# Redesigning an antibody Fv against UPF0235 protein Dester_0017

Target, Dester_0017 from Desulfurobacterium: MLQVKKKGEAIEIEVKVQPKASRNKIEKVEEGRLKIKVTVPPEGGKANQKIIELLSKALKVPKRDIDIVKGETSRIKVVRIEGVTLANLQEKLGVKVVKIS

Starting Fv, numbered sequentially along each chain: VH: DVQLQESGPSLVKPSQTLSLTCSVTGDSVTRRSWSWIRKFPGNRLEYMGYVGVDGGAVYNPSLKSRISITRDTSKNQYYLDLNSVTTEDTATYYCANGGGKYWGQGTLVTVSA VL: DIVLTQSPATLSVTPGNSVSLSCRASQSISYHLHWYQQKSHESPRLLIKAATLLQSGIPSRFSGSGSGTDFTLSINSVETEDFGMYFCQQEDEDSKTFGGGTKLEIK

Here is the predicted structure of the unmutated complex.
Amino acid sequence: MLQVKKKGEAIEIEVKVQPKASRNKIEKVEEGRLKIKVTVPPEGGKANQKIIELLSKALKVPKRDIDIVKGETSRIKVVRIEGVTLANLQEKLGVKVVKIS
Amino acid sequence: DVQLQESGPSLVKPSQTLSLTCSVTGDSVTRRSWSWIRKFPGNRLEYMGYVGVDGGAVYNPSLKSRISITRDTSKNQYYLDLNSVTTEDTATYYCANGGGKYWGQGTLVTVSA
Amino acid sequence: DIVLTQSPATLSVTPGNSVSLSCRASQSISYHLHWYQQKSHESPRLLIKAATLLQSGIPSRFSGSGSGTDFTLSINSVETEDFGMYFCQQEDEDSKTFGGGTKLEIK
Repeated sequence: MLQVKKKGEAIEIEVKVQPKASRNKIEKVEEGRLKIKVTVPPEGGKANQKIIELLSKALKVPKRDIDIVKGETSRIKVVRIEGVTLANLQEKLGVKVVKIS
Repeated sequence: DVQLQESGPSLVKPSQTLSLTCSVTGDSVTRRSWSWIRKFPGNRLEYMGYVGVDGGAVYNPSLKSRISITRDTSKNQYYLDLNSVTTEDTATYYCANGGGKYWGQGTLVTVSA
Repeated sequence: DIVLTQSPATLSVTPGNSVSLSCRASQSISYHLHWYQQKSHESPRLLIKAATLLQSGIPSRFSGSGSGTDFTLSINSVETEDFGMYFCQQEDEDSKTFGGGTKLEIK
């Protein structure tokens, strides 16, 4: 299940990045994290930009309402998202979610 | 782009309910969380609470017995009701989105006999 | 409630010099701290989200640092347009407490 933290009006999820994949895609949940494939190398701003683009399209949330708040240069990142509910996450990502805080 | 505008009375008598409206343009009131913040004389800011994307509200515990924040999706507005006001509730009231990027201009409400 | 203590209350600076504004939380709030600027007769303006994330349209002379209980807003080479009030706000609890503010004024 995707682990979710609620902080104020926003939610936080962990993302695990698989770089240098054949395509950019939101995958399944592994160990409480959302796995995301990107075609670019894991370091630098391009991977982070692609993650935000994929989440923005999937959740129908403007890019400016999605922030990577931790792990900017890491394969494991914390993403803050405004304007979504736990139900929205489940429906739009096709995953089961659990609130852990 | 998203714009917010506060409206309502500028003068309210003690013991009455303070009622303000925030009109939202450039986005749907259902797509974001929407909050109320007030600034007291002396430049102190207080977060009052918000209405979330699911329509549920969360309030600052210090106000919980007196405050209501609601929305009307057909009018694209959300509202503040603050009950049993005193002169200590005199402040400039702001509406804002939950992320704090967009703010109204603020409206001064004076609570006076 | 989480209390945010900002210091100094007033900071006088000559344009061109650099300054640091402090915000201290009464308990750990991790990175859940935002910084706002408010000039006279204006609404608050979000500068920094989540302790360190500079917002779009904010000049790069602004930066944020810190985590846990101690946070800093830094302004390199202050410009005349930077004078005004600065507030920190926590997002760790639903009270979303603001600090008392620091007034940045011309020396």

Every structure and outcome here was computed, and no binding was measured.

## Round 1: VH G99→A

VH G99, in CDR-H3, only grazed the target's E82. Alanine was neither favored nor disfavored by the calculation, and the starting design remained the current lead. The contact with E82 stayed marginal, while VL L53 slipped off target V69. The added methyl group apparently found little to do.

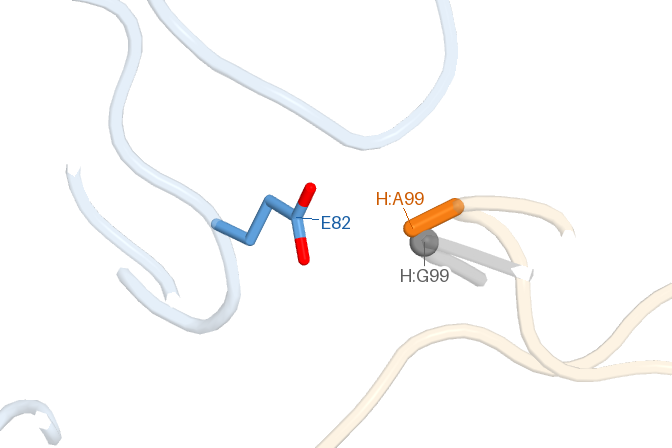
VH G99→A beside target E82, with the old side chain gray, the new one orange and target residues blue. Throughout, dashed lines are the polar contacts of just the one model drawn; only those that persist from model to model count as bonds in the text.

## Round 2: VL E91→D

VL E91, in CDR-L3, lay against target K7 and G8 and formed a salt bridge with R80, but also sat near the like-charged E9. The calculation favored aspartate, which became part of the current lead.

D91 kept the R80 bridge and gained a main-chain hydrogen bond with G8. Drawing the carboxylate away from E9 may have relieved repulsion in this setting, although VH Y47 and Y50 lost their hydrogen bonds to target E9 and G8, respectively.

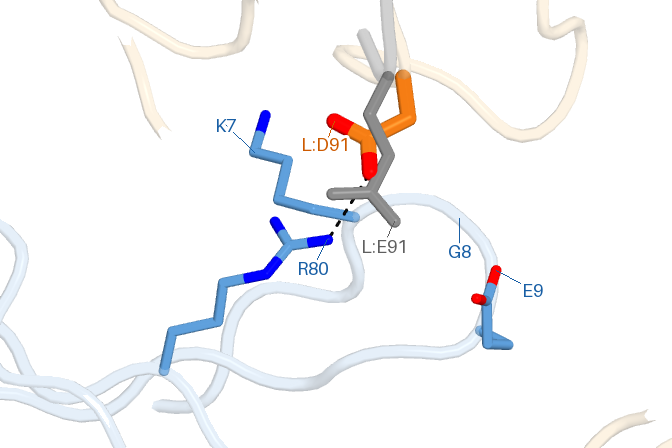
VL E91→D with target K7, G8, E9 and R80.

## Round 3: VH S33→E

VH S33, in CDR-H1, rested against target E9. Glutamate here was strongly disfavored and was discarded. The complex could no longer be placed reliably, so there were no new contacts to read. Putting one carboxylate beside another is the likely explanation.

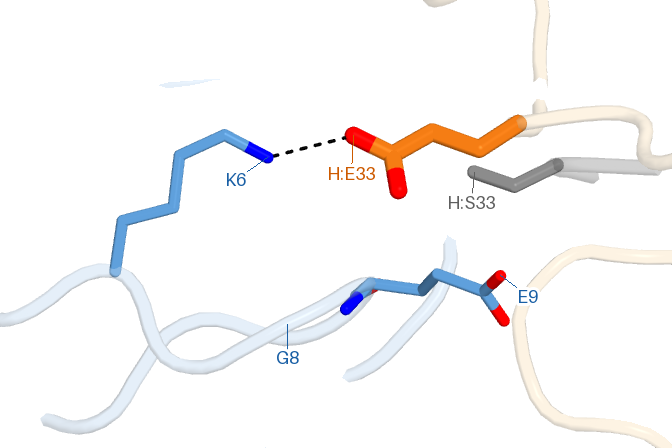
VH S33→E with target K6, G8 and E9.

## Round 4: VH S33→H / VL S30→D

This round paired another replacement for the serine beside target E9 with a mutation at VL S30, a CDR-L1 residue without a persistent contact. The pair was favored by the calculation and carried forward.

VH H33 hydrogen-bonded to the backbone of target E9 and V84 and leaned on G83, spanning two loops. VL D30 formed a salt bridge with target K70, and VH Y47 recovered its bond to E9. Both new side chains looked useful, but their contributions could not be separated.

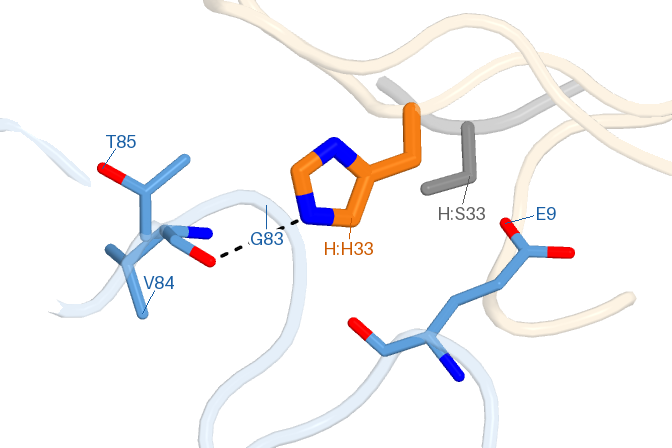
VH S33→H with target E9, G83, V84 and T85.

## Round 5: VH D54→N / VL D91→A

VH D54, in CDR-H2, lay against target T85, while VL D91 touched K7 and paired with R80. The double mutation was heavily disfavored, leaving the current lead unchanged.

N54 only brushed T85. A91 kept the main-chain bond to G8, which needs no particular side chain, but lost the salt bridge, and VL K49 now sat near the like-charged R80. Leaving that arginine without its acidic partner was plausibly costly, though either mutation could have contributed.

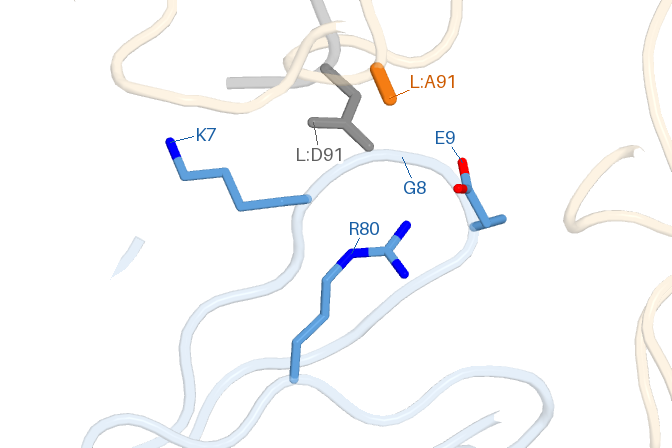
VL D91→A with target K7, G8, E9 and R80.

## Round 6: VL D92→S

VL D92, in CDR-L3, held target K7 through a salt bridge and a backbone hydrogen bond. The calculation disfavored serine, so aspartate stayed. S92 made only glancing contact with K6 and K7. A new bond from VH S35 to target E9 apparently could not make up for the lost charge pair.

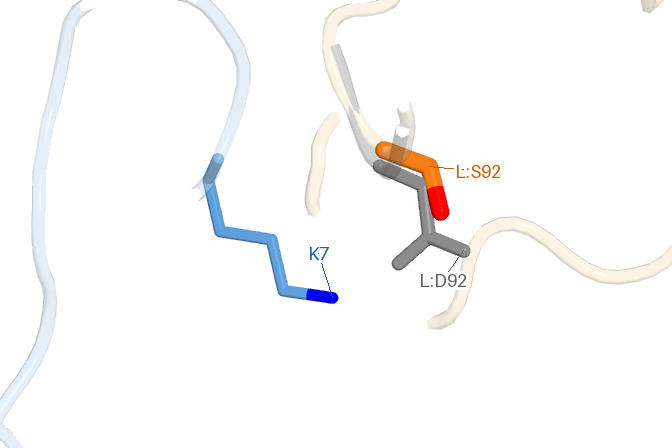
VL D92→S with target K7.

## Round 7: VL D91→E

This mutation restored the original glutamate where VL D91 contacted target K7, G8 and R80. It was favored, and the design became the current lead.

E91 retained those contacts, lay more closely against G8 and added a hydrogen bond to the backbone of E9. The repulsive approach to E9 seen at the start was absent. The reversal of round 2 suggests that the preferred length depended on the surroundings, which now included VH H33 and VL D30.

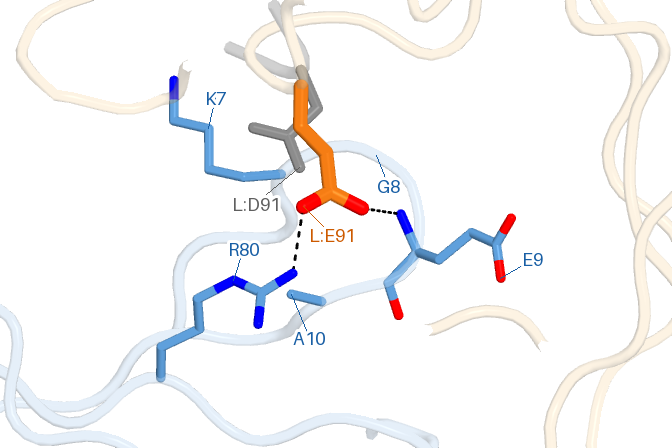
VL D91→E with target K7, G8, E9, A10 and R80.

## Round 8: VL H32→Y / VL L53→I

VL H32, in CDR-L1, touched target K7 and hydrogen-bonded to E12. VL L53, in CDR-L2, covered D67 and V69. The calculation strongly disfavored this pair, and neither mutation was kept.

Locally little was lost: Y32 still reached K7 and E12, and I53 retained V69 but not D67. Farther away, VH H33 let go of target G83 and V84, and VL E91 approached the like-charged E9. The bulkier ring or the branched isoleucine may have shifted the whole Fv.

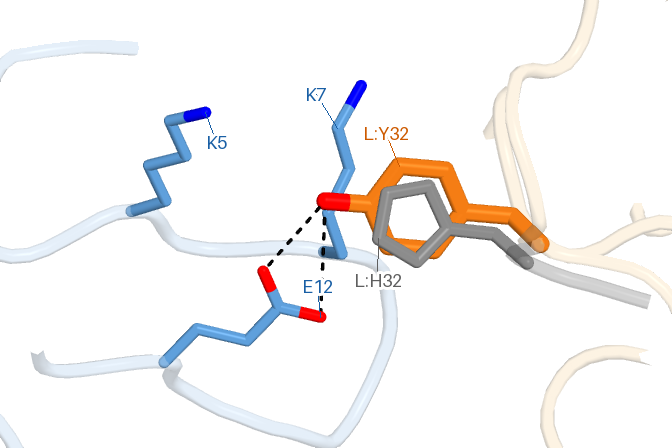
VL H32→Y with target K5, K7 and E12.

## Round 9: VL D30→E / VL D94→N

Both aspartates formed salt bridges, VL D30 with target K70 and VL D94, in CDR-L3, with K6. Their replacement was disfavored, and the current lead stood.

Neither new residue held a lasting contact, and VL D92 also lost its bridge to K7. New backbone hydrogen bonds around target G8 and E9 seemingly did not compensate. E30 kept its charge yet missed K70, suggesting that reach mattered as well.

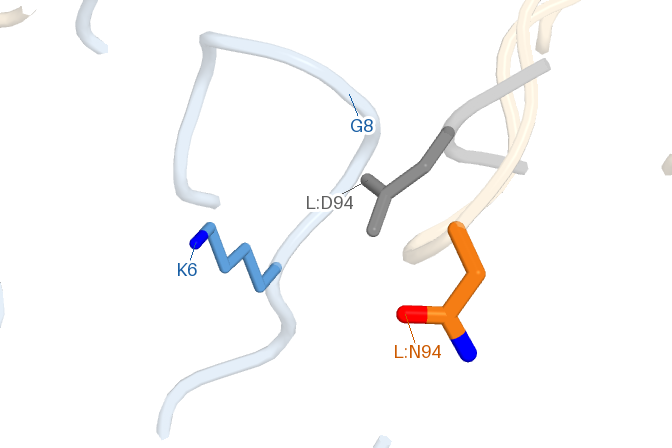
VL D94→N with target K6 and G8.

## Round 10: VH S35→Y / VH V53→N / VL Y31→Q / VL K96→N

VH S35 skimmed target E9, and VH V53 touched G83. VL Y31 hydrogen-bonded to E12 and lay across V69 and K70, while VL K96 formed a salt bridge with E9. The combination was disfavored by a wide margin and dropped.

No dependable binding mode emerged. Losing the aromatic surface, removing E9's counter-charge or crowding it with a tyrosine could each have been responsible.

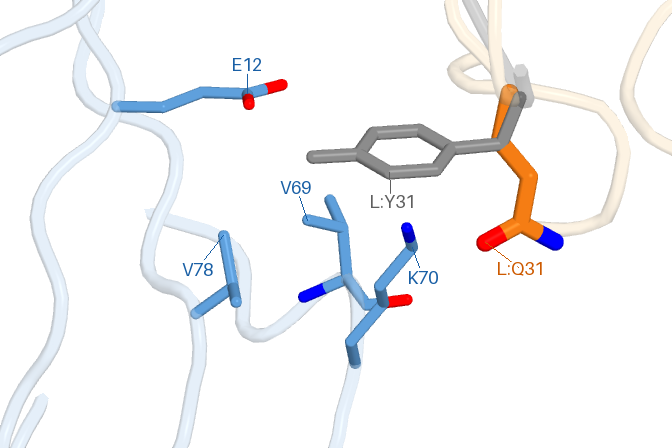
VL Y31→Q with target E12, V69, K70 and V78.

## Round 11: VH Y50→R / VH D54→G

In CDR-H2, VH Y50 flanked target E9 and VH D54 met T85. These mutations were strongly disfavored by the calculation and were not adopted.

R50 did form a salt bridge with E9, but also brought positive charge near target K6. G54 scarcely reached T85, and VH H33 again lost G83 and V84. The new charge pair may have been outweighed by repulsion and looser packing.

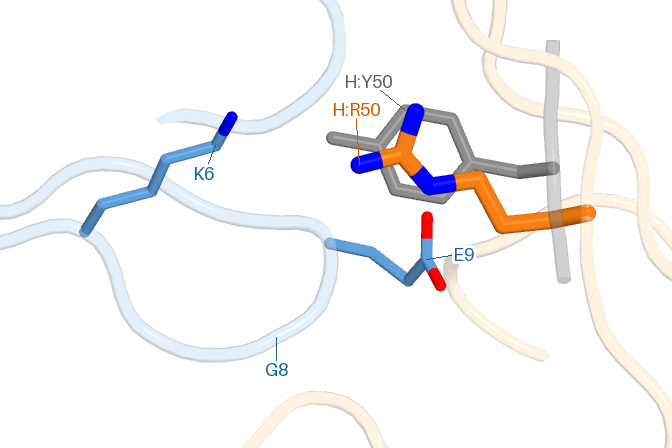
VH Y50→R with target K6, G8 and E9.

## Round 12: VH H33→K / VH D54→Q / VL Y31→F / VL E91→W

VH H33 linked target E9 to G83 and V84, VH D54 touched T85, VL Y31 bonded to E12, and VL E91 joined the K7–E9 stretch to R80. The calculation came out heavily against the set, which was discarded.

The predicted arrangement was too uncertain to interpret. Phenylalanine lacks the hydroxyl for E12, and tryptophan puts bulk where a carboxylate had met R80, but no single cause could be assigned.

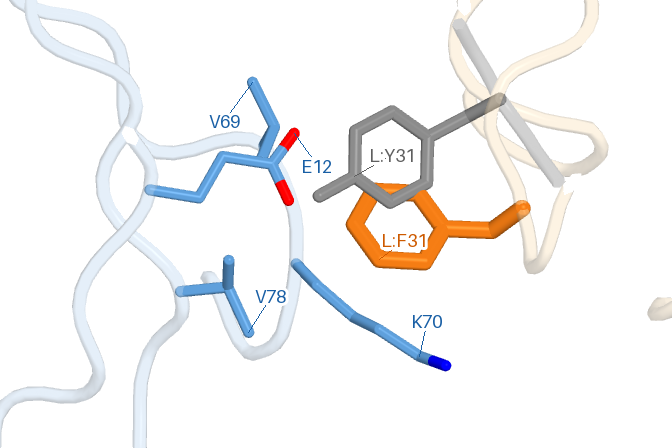
VL Y31→F with target E12, V69, K70 and V78.

## Round 13: VH Y102→S / VL H32→R / VL A50→V / VL S95→I

VH Y102 by now only brushed target R64. VL H32 contacted K7 and E12, VL A50 touched V69, and VL S95 had no stable partner. Together the mutations were favored, and all entered the current lead.

R32 formed a salt bridge with E12, despite lying near target K5 and K7. V50 extended its packing from V69 to R80, and VH H33 and G99 gained hydrogen bonds to E9. S102 and I95 stayed clear of the target, making R32 and V50 the likelier contributors, though neither was tested alone.

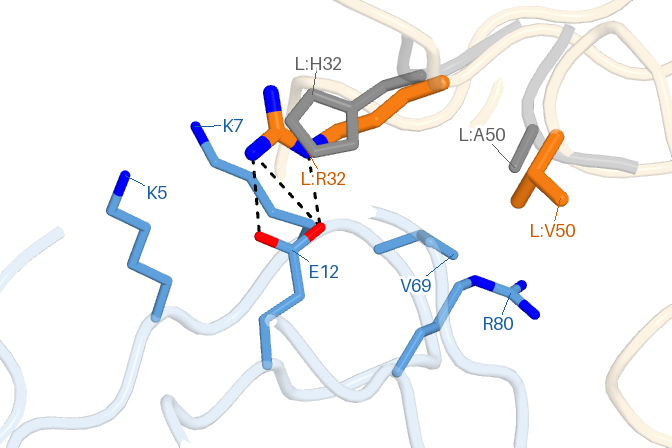
VL H32→R / VL A50→V with target K5, K7, E12, V69 and R80.

## Round 14: VH R31→S / VH H33→S / VL R32→Y / VL L53→I

VH R31 lightly touched target G83, and VH H33 engaged E9 and G83. VL R32 paired with E12, and VL L53 rested on D67. This set was strongly disfavored, so the current lead was retained.

S31 and I53 behaved much like their predecessors. S33 bonded to E9 but fell short of G83, while Y32 offered E12 a hydrogen bond in place of a salt bridge. Those losses may explain the result, although Y32 and I53 again came together, as in round 8.

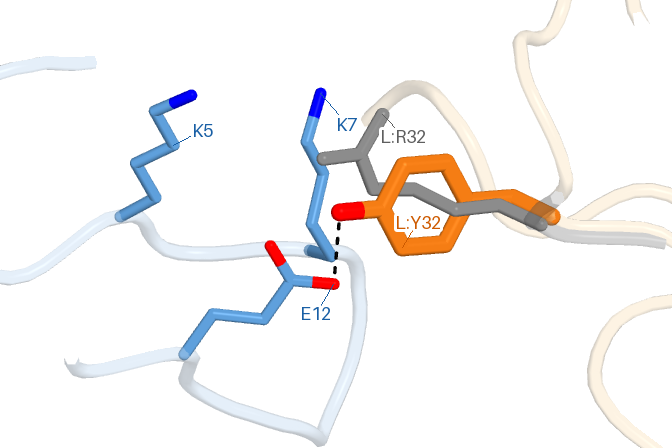
VL R32→Y with target K5, K7 and E12.

## Round 15: VH V53→I / VL R32→G

VH V53, in CDR-H2, lay against target T85, while VL R32 touched K7 and bridged to E12. The calculation sharply disfavored the pair, and it was set aside.

I53 spread across G83, V84 and T85, but G32 made no lasting contact, and VH H33 lost its bond to E9 and its contact with G83. Removing the arginine probably cost more than the extra packing returned, though isoleucine may also have displaced the histidine.

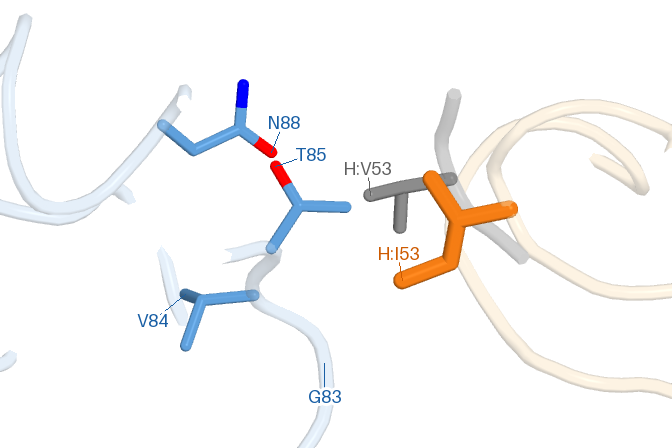
VH V53→I with target G83, V84, T85 and N88.

## Round 16: VL E91→Q

VL E91 lay along target K7 and G8, bonded to the E9 backbone and paired with R80. Glutamine was strongly disfavored and was not kept.

Q91 only grazed K7 and R80, and VH H33, Y47 and Y50 each lost contact with part of the target. Because glutamine nearly matches glutamate in shape, this single mutation pointed clearly to the negative charge.

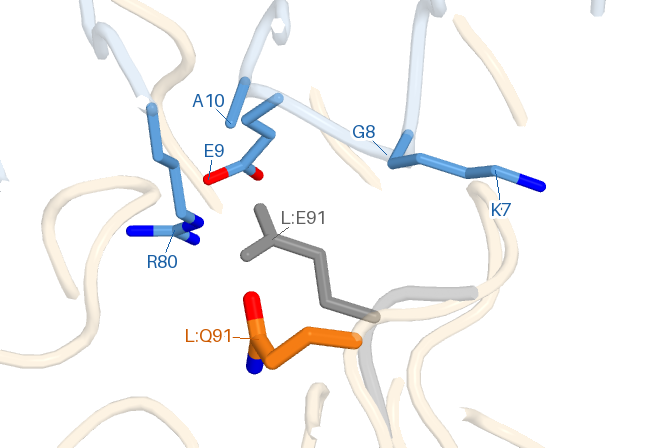
VL E91→Q with target K7, G8, E9, A10 and R80.

## Round 17: VL E91→D

The glutamate spanning target K7, G8, E9 and R80 was shortened again, now in the round 13 background. The calculation disfavored aspartate, and E91 stayed.

D91 preserved the R80 bridge and the bond to E9's backbone but no longer lay against K7 and G8. VH H33 and Y47 also lost contacts. Charge seemed to be the main requirement, with the longer side chain fitting better in this background, as in round 7.

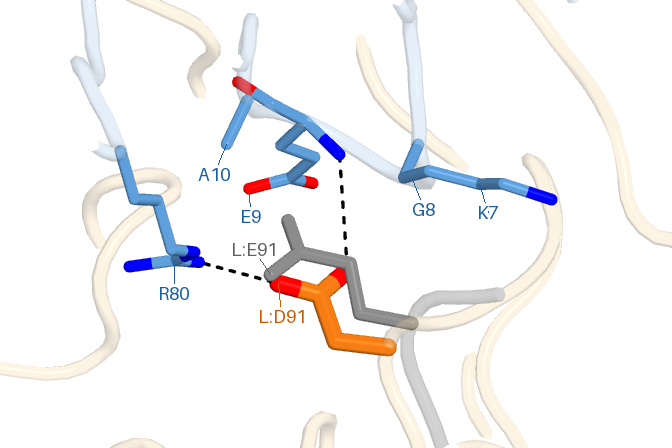
VL E91→D with target K7, G8, E9, A10 and R80.

## The resulting design

The best design came from round 13 and carried VH S33→H / VH Y102→S / VL S30→D / VL H32→R / VL A50→V / VL S95→I. The calculation strongly favored it over the starting Fv, and its interface was predicted with confidence.

Final sequence: VH: DVQLQESGPSLVKPSQTLSLTCSVTGDSVTRRHWSWIRKFPGNRLEYMGYVGVDGGAVYNPSLKSRISITRDTSKNQYYLDLNSVTTEDTATYYCANGGGKSWGQGTLVTVSA VL: DIVLTQSPATLSVTPGNSVSLSCRASQSIDYRLHWYQQKSHESPRLLIKVATLLQSGIPSRFSGSGSGTDFTLSINSVETEDFGMYFCQQEDEDIKTFGGGTKLEIK

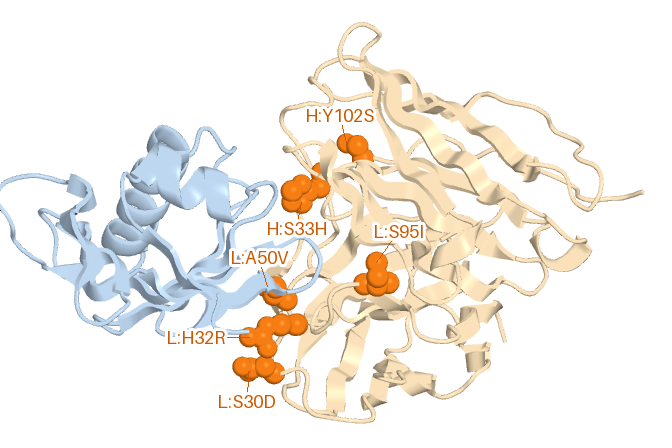
The final complex, with the target pale blue, the binder pale orange and side chains that differ from the start shown as orange spheres.

## What the target wants from a binder

The predictions favored acids opposite the target's basic residues: VL E91 for R80, VL D92 for K7 and VL D30 for K70. The evidence was firmest at VL 91 and 92, where single neutral replacements were disfavored. The preferred length at VL 91 depended on context.

Around the target's G8–E9 loop, the favored design offered polar and aromatic partners, namely VH H33, Y47 and Y50, with VL K96 as the counter-charge. On the target's strands, VL R32 and Y31 engaged E12, while Y31 and VL V50 covered V69. VL K49 and VH K101 met the acidic D65, D67 and E82 patch, although neither was varied.

The predictions argued against an acid at VH 33 and against neutralizing VL 91 or 92. Less conclusively, since other mutations came along, they disfavored tyrosine or glycine at VL 32, arginine at VH 50, and replacing VL Y31 or VH D54. A new local contact was not enough when the surrounding hold on target E9 and G83 loosened.